Q: The target is the putative hydrogenase maturation protease MJ0253 from Methanococcales.

Target sequence: MKKKDILIVGCGNLLFGDDGFGCEVVSKLEKMNLPDNVEVIDAGASGAYYLMTLVDEDIKKIIVVDAIDFDLEPGTIKKIDVDELPNIKKYSFDAHNVPLAPFLKDLHNKGIEVVVIGCQGKEFTMPDIKPGLSEEVAKAVDKAIEIILGEIKK

Starting minibinder: MSEFMRPLEESRRLFLYNASKPEAKEAFMEVLRRPFKTAKKYGLLSPEDEKAFEDLMDFIRNYN

Folding the sequences together gives this model.
């Protein structure tokens, strides 16, 4: 049996504009032939739940893909140092969301390599549905995939 | 409440907020199936989780 030692986790919500970025990236990755040691997870809004339940002693690297709101040019991709992850400003319903950053920092402190790939969103539309990425963010999806493919070969 | 159940409760409220929009049923049902399929693939769903998901899908499908 092939064991998995790399997790790629797409986070966000496809219903609400650019918050769907992470989910779109992993949707494309799921259709690709990836190395047998790599697992791709469409976590949606449940990223912390998947990290708590799927990370075992075999996992050596976690790649998180998410939209960010760091006031950059829309479509800008950043690899974010886990030590630099902000205590993220909460969204309007945020009291119900489990924050992902504390879990990532904990995993990092346990010796797991954590890579966060963020794309600056343009349109965050919650609570109004607007399925689909803005043009700028949609153009960034293939760039993020190239970065991810580079990370899994390291 | 499981962490899988919490996003489902939020999704119900967000669906109702958007329910007057003609695309809401299909959009919510399509998007909600994605994390459910993932969690089912990895055996992460209790019977309660599966029932809660199916109840939400039925609620959306039958909403007037």
């Amino acid at each position: 049996m092939k064991k998995k030692d790399i997790l790629i986790v797409g986070c966000g919500n496809l219903l609400f504009g650019d918050d769907g970025f992470g989910c779109e990236v992993v949707s494309k990755l799921e259709k690709m032939n990836l190395p047998d040691n790599v697992e791709v997870i469409d976590a949606g809004a449940s990223g912390a739940y998947y990290l708590m339940t799927l990370v075992d002693e075999d996992i050596k690297k976690i790649i998180v893909v998410d939209a960010i709101d760091f006031d950059l040019e829309p479509g800008t991709i950043k690899k974010i140092d886990v030590d630099e992850l902000p205590n993220i400003k909460k969204y309007s319903f945020d009291a119900h969301n489990v924050p992902l950053a504390p879990f990532l920092k904990d995993l990092h402190n346990k010796g797991i390599e954590v890579v966060v790939i963020g794309c600056q969103g343009k349109e965050f539309t919650m609570p109004d549905i607007k399925p689909g990425l803005s043009e700028e963010v949609a153009k960034a999806v293939d760039k993020a995939i190239e970065i991810i493919l580079g990370e899994i070969k390291k | 409440m499981s962490e899988f159940m919490r996003p489902l409760e939020e999704s119900r409220r967000l669906f109702l907020y958007n329910a007057s929009k003609p695309e809401a049923k299909e959009a919510f049902m399509e998007v909600l199936r994605r994390p459910f399929k993932t969690a089912k693939k990895y055996g992460l769903l209790s019977p309660e989780d599966e029932k809660a998901f199916e109840d939400l899908m039925d609620f959306i499908r039958n909403y007037n």

A: All structures and binding changes discussed here are computed predictions, not experimental observations.

Q: What does A39->S, in the binder's second helix, do?

A: It is predicted to improve binding. Alanine rests against target Y50 and shares a backbone hydrogen bond with it. Serine also hydrogen-bonds to Y50, and its small, polar side chain may be a better neighbour for the tyrosine hydroxyl. This mutant becomes the working design.

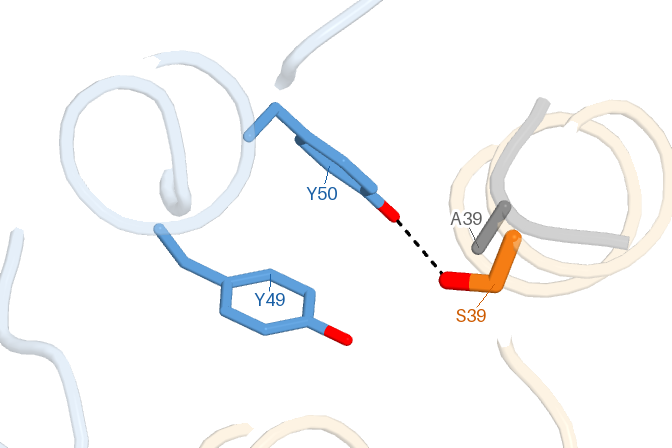
A39->S beside target Y49 and Y50, with the old side chain in gray, the new one in orange and target residues in blue. The close-ups each come from a single predicted structure, whose polar contacts are dashed; a bond that most other predictions lack is treated as absent in the text.

Q: How about L44->F, in the loop after that helix?

A: This mutant is predicted to bind more weakly than the working design. Leucine lies against target Y49, Y50 and T53. Phenylalanine reaches L54 as well, but hydrogen bonds from binder E3 to target H96 and binder R34 to target S27 disappear. Accommodating the ring may shift the binder, and leucine stays.

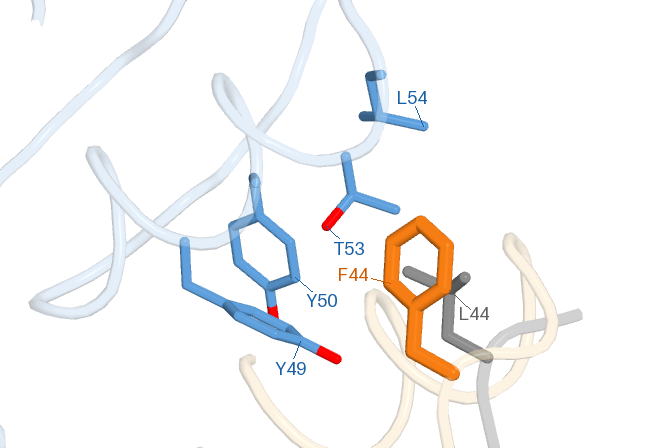
L44->F with target Y49, Y50, T53 and L54.

Q: And P35->H, within the second helix?

A: Tighter binding is predicted. Histidine keeps proline's backbone hydrogen bond with target Y50 and adds another hydrogen bond to that residue, although binder E3 loses its bond to target H96. The added polar contact probably helps, as may removing a proline from a helix. The working design now carries A39->S/P35->H.

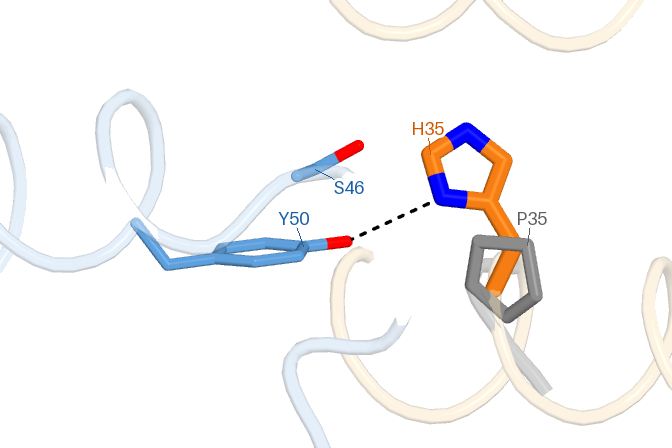
P35->H near target S46 and Y50.

Q: What happens with A24->I, earlier in the same helix?

A: It is predicted to impair binding severely. Alanine only grazes target I129, whereas isoleucine presses against it. Contacts appear elsewhere, including binder A27 with target P131, but binder L14 and Y17 leave target P127, and Y17 loses its hydrogen bond to target D128. The extra bulk seems to pry the first helix from this target loop, so alanine remains.

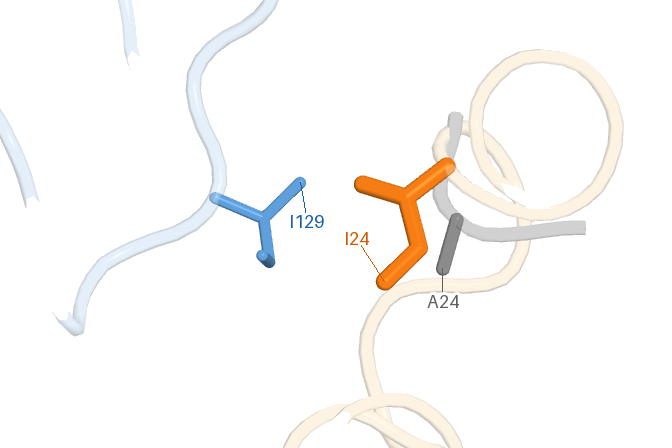
A24->I next to target I129.

Q: What about L14->Y, in the binder's first helix?

A: Predicted binding is about the same. Leucine sits against target F16 and P127, and tyrosine keeps both while also reaching F93. This hydrophobic patch apparently has room for a ring without rewarding it. The mutation is not carried forward.

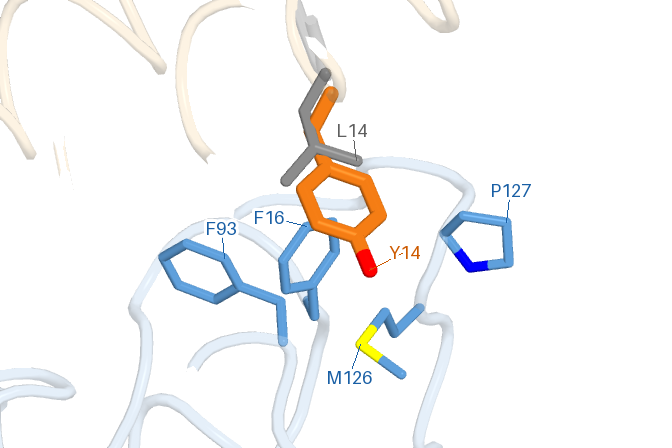
Binder L14->Y among target F16, F93, M126 and P127.

Q: And P47->E, in the third helix?

A: No real change in binding is predicted. Neither proline nor glutamate makes lasting contact with the target, which probably explains why the added charge matters so little. The working design keeps proline.

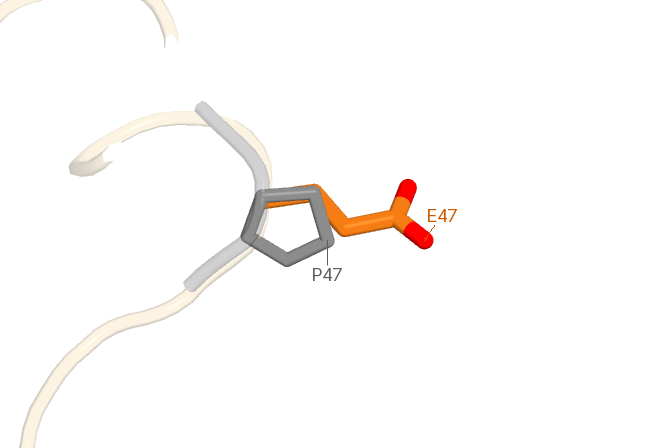
P47->E, with no target residue near enough to be drawn.

Q: What does L44->K do in the binder's loop?

A: It is predicted to impair binding and is set aside. Lysine gives up leucine's contacts with target Y49, Y50 and T53. Binder H35 also loses its hydrogen bonds to target Y50, and binder R34 its bond to target S27. Taken with the phenylalanine mutant, this suggests that the site suits a hydrophobic side chain of moderate size.

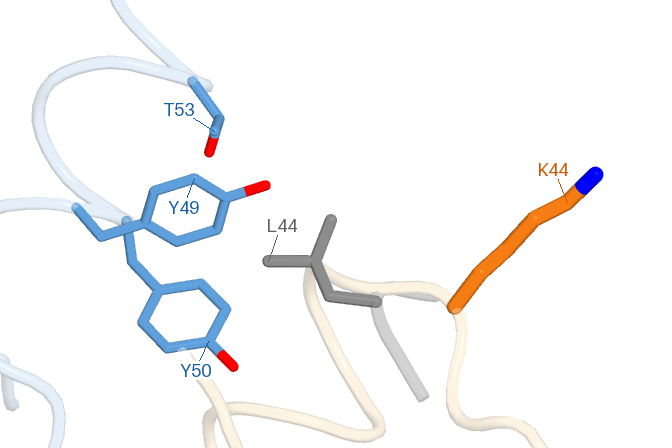
L44->K with target Y49, Y50 and T53.

Q: How does K37->R, in the second helix, fare?

A: It is predicted to bind about as tightly as the working design. Lysine has no stable partner, while arginine forms salt bridges with target E30 and D42. Exposed charge pairs often gain little over contact with water, which may be the case here. Lysine is retained.

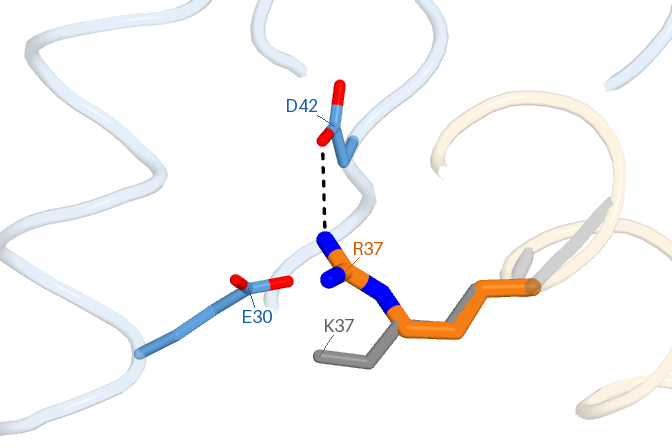
K37->R with target E30 and D42.

Q: What about L14->R, in the binder's first helix?

A: Weaker binding is predicted, so leucine stays. Arginine touches target F16 and F93 but loses P127, which both leucine and tyrosine contact. Hydrogen bonds from binder Y17 to target D128 and from binder N18 to the backbone of target P127 also go. A charge in this hydrophobic patch may unsettle the neighbouring contacts.

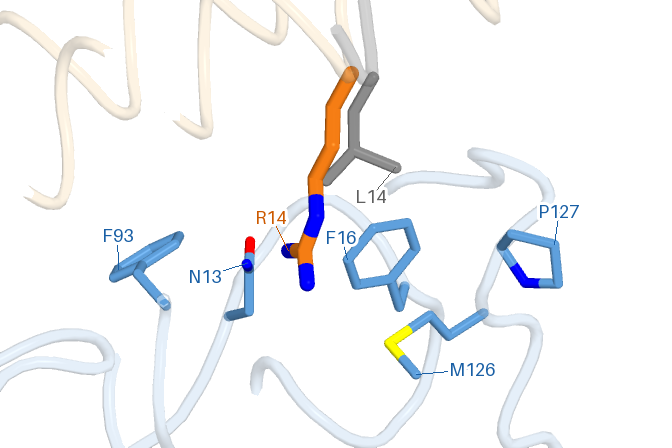
Binder L14->R among target N13, F16, F93, M126 and P127.

Q: And R6->K, near the start of that helix?

A: The prediction is essentially unchanged binding. Arginine brushes target H96, and lysine settles more closely against it. The swap preserves the positive charge and seems too minor to matter, so it is not adopted.

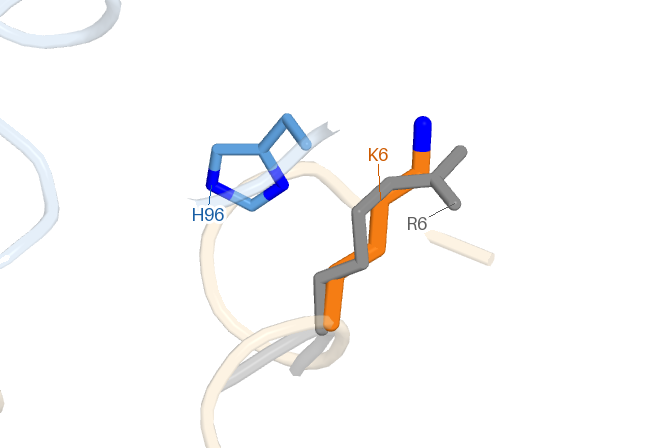
R6->K beside target H96.

Q: What does E10->S do, one turn further along?

A: It leaves predicted binding about where it is. Glutamate has only glancing contact with target H96 and M126, and the shorter serine has no persistent partner. There appears to be little to lose here. The working design stays as it is.

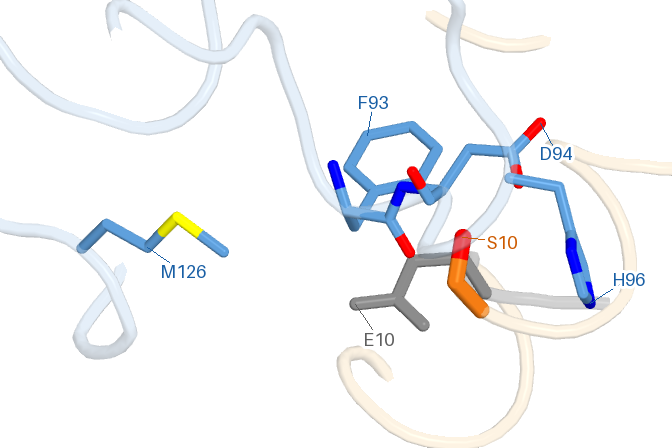
E10->S with target F93, D94, H96 and M126.

Q: How about R34->A, in the second helix?

A: This mutant is predicted to bind more weakly. Arginine lies against target L14, hydrogen-bonds to S27 and forms a salt bridge with D42. Alanine manages only a faint touch on D42. The site probably uses both arginine's long aliphatic stem and its charged tip, and arginine is kept.

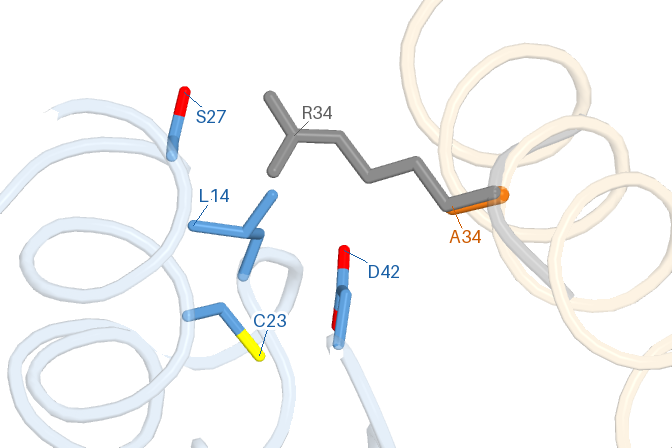
R34->A with target L14, C23, S27 and D42.

Q: What happens with N18->R, in the first helix?

A: Much weaker binding is predicted. Asparagine hydrogen-bonds to the backbone of target P127 and I129. Arginine keeps the P127 bond and still leans on I129, but no longer bonds to it. Binder L14 and Y17 also come off target P127, and Y17 loses its bond to target D128. The longer side chain likely disturbs a close fit to this loop, so it is dropped.

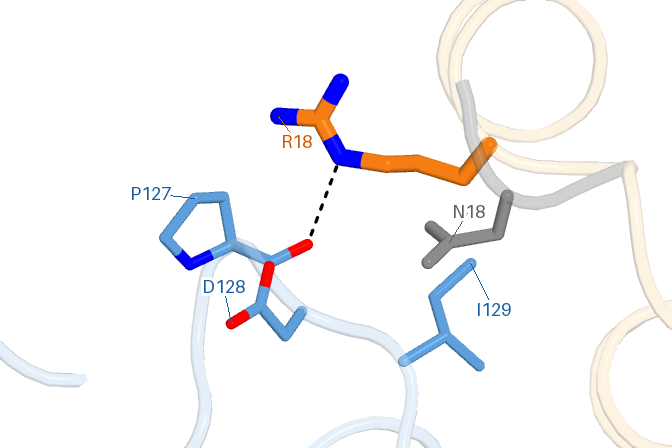
N18->R beside target P127, D128 and I129.

Q: And H35->I, in the second helix?

A: The mutation is predicted to impair binding. Isoleucine makes only marginal contact with target Y50, losing histidine's hydrogen bonds, and binder R34 no longer bonds to target S27. Histidine outperforms both proline and isoleucine, which points to the value of a side chain able to hydrogen-bond here. It stays in the working design.

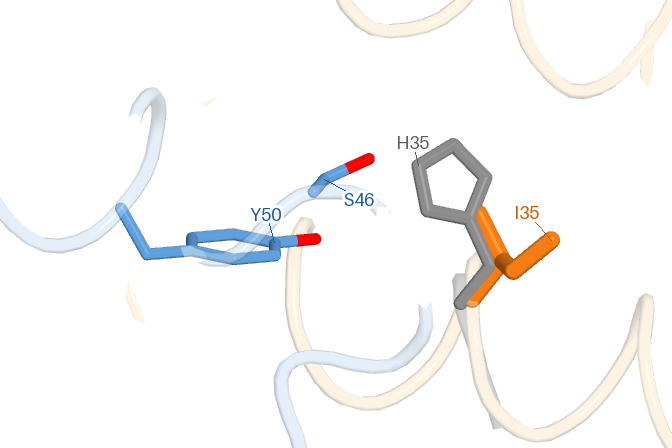
H35->I near target S46 and Y50.

Q: What about K41->F, toward the end of that helix?

A: Binding is predicted to weaken. Lysine forms a salt bridge with target E39, whereas phenylalanine finds no lasting partner. Despite some new contacts elsewhere, binder R34 parts from target L14 and S27, and binder H35 loses its backbone bond with target Y50. A positive charge seems better suited to this acidic spot, so lysine remains.

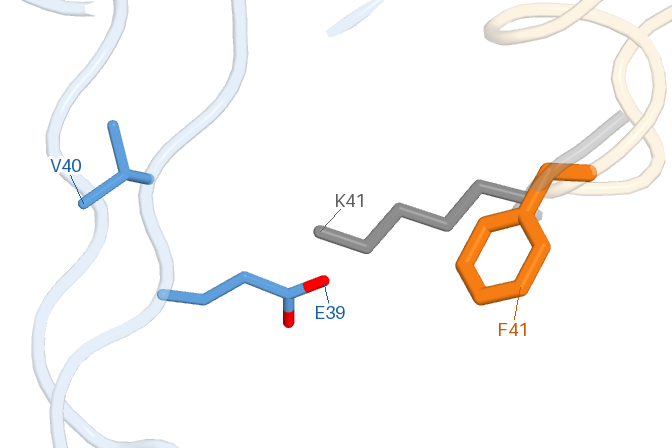
K41->F with target E39 and V40.

Q: How does N18->L, in the first helix, fare?

A: It is predicted to bind far more weakly and is discarded. Leucine still touches target I129, but its side chain cannot make asparagine's hydrogen bonds to the target backbone. Binder Y17 and K21 also lose their hydrogen bond and salt bridge with target D128. Since leucine is close to asparagine in size, and arginine also fares badly, precisely placed polar atoms appear to be what counts.

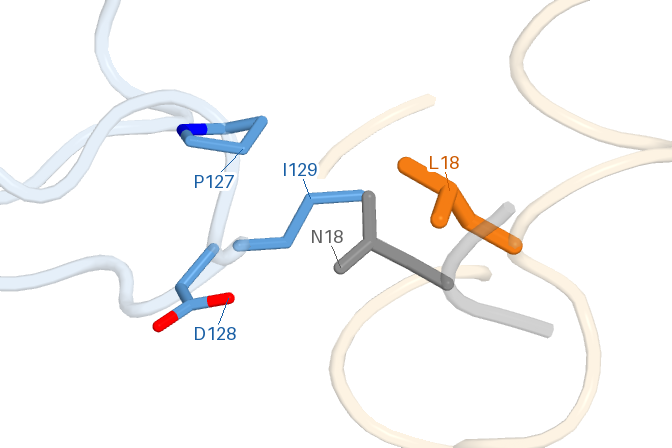
N18->L beside target P127, D128 and I129.

Q: And L14->F, in the same binder helix?

A: Little difference in binding is predicted. Phenylalanine preserves leucine's contacts with target F16 and P127 and adds M126. As with tyrosine, covering F16 and P127 with an uncharged side chain seems sufficient. The working design keeps leucine.

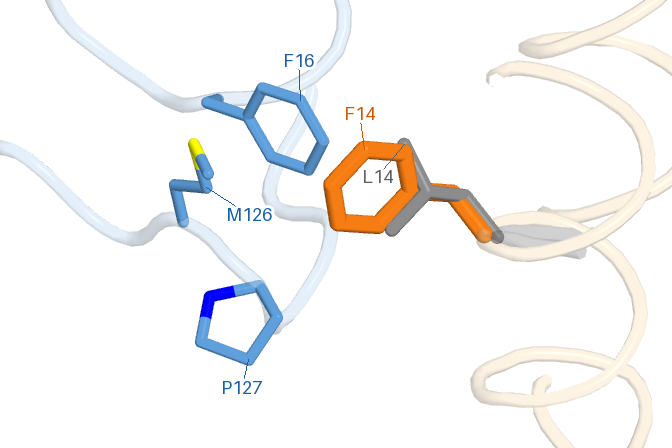
Binder L14->F among target F16, M126 and P127.

Q: What does E10->M do, a turn earlier?

A: Predicted binding holds roughly level. Methionine trades glutamate's light contacts with target H96 and M126 for a place against F93. Binder L14 also reaches F93, and binder E3 bonds to target H96. These additions bring no clear benefit, consistent with a tolerant position, and the mutation is not kept.

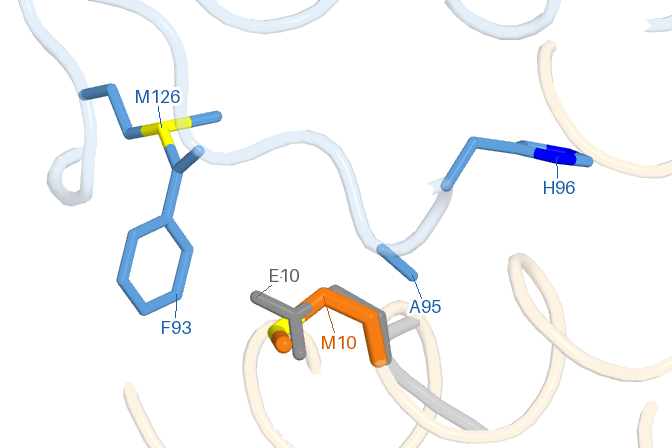
E10->M with target F93, A95, H96 and M126.

Q: What about E23->G, at the start of the second helix?

A: This mutant is predicted to bind much like the working design. Glutamate rests against target I129 and P131, and glycine loses both contacts, which suggests that they contribute little. Glutamate is left in place.

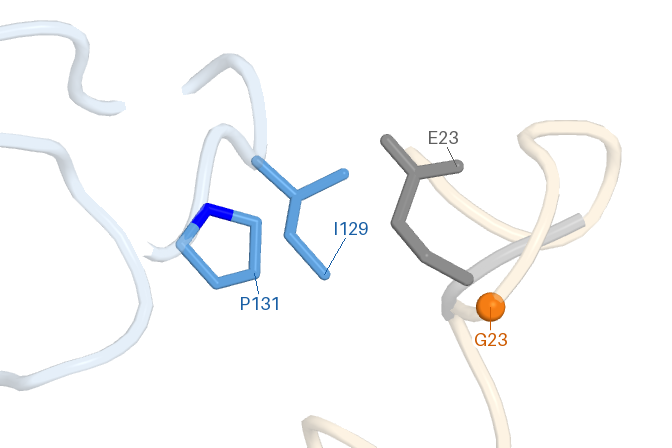
E23->G near target I129 and P131.

Q: Which design comes out best overall?

A: The one carrying A39->S/P35->H. It is predicted to bind far more tightly than the starting minibinder, and its interface is modelled with confidence.

Final sequence: MSEFMRPLEESRRLFLYNASKPEAKEAFMEVLRRHFKTSKKYGLLSPEDEKAFEDLMDFIRNYN

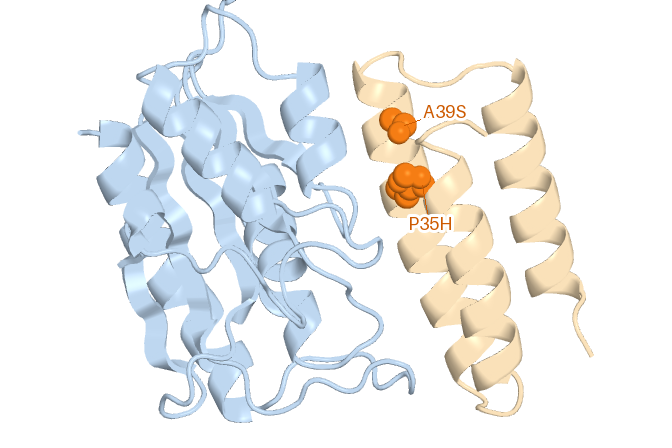
The whole final complex, with the target in pale blue, the binder in pale orange and the side chains changed by A39->S/P35->H as orange spheres.

Q: So what does this target want from a binder?

A: Around target Y50, the predictions favor hydrogen-bonding side chains, with histidine at binder position 35 and serine at 39. Beside them, leucine at 44 is preferred to phenylalanine or lysine. They also favor keeping binder R34 and K41, whose positive charges meet target D42 and E39.

At the target loop from P127 to I129, the predictions strongly favor asparagine at binder position 18, for its bonds to the backbone, and a small alanine over a bulky isoleucine at 24. Binder position 14 accepts leucine or an aromatic ring, but arginine is best avoided. Positions 6, 10, 23, 37 and 47 tolerate the substitutions tried.

Extra contacts alone do not reliably improve predicted binding. Above all, the predictions argue against crowding that target loop or giving up the hydrogen bonds to it.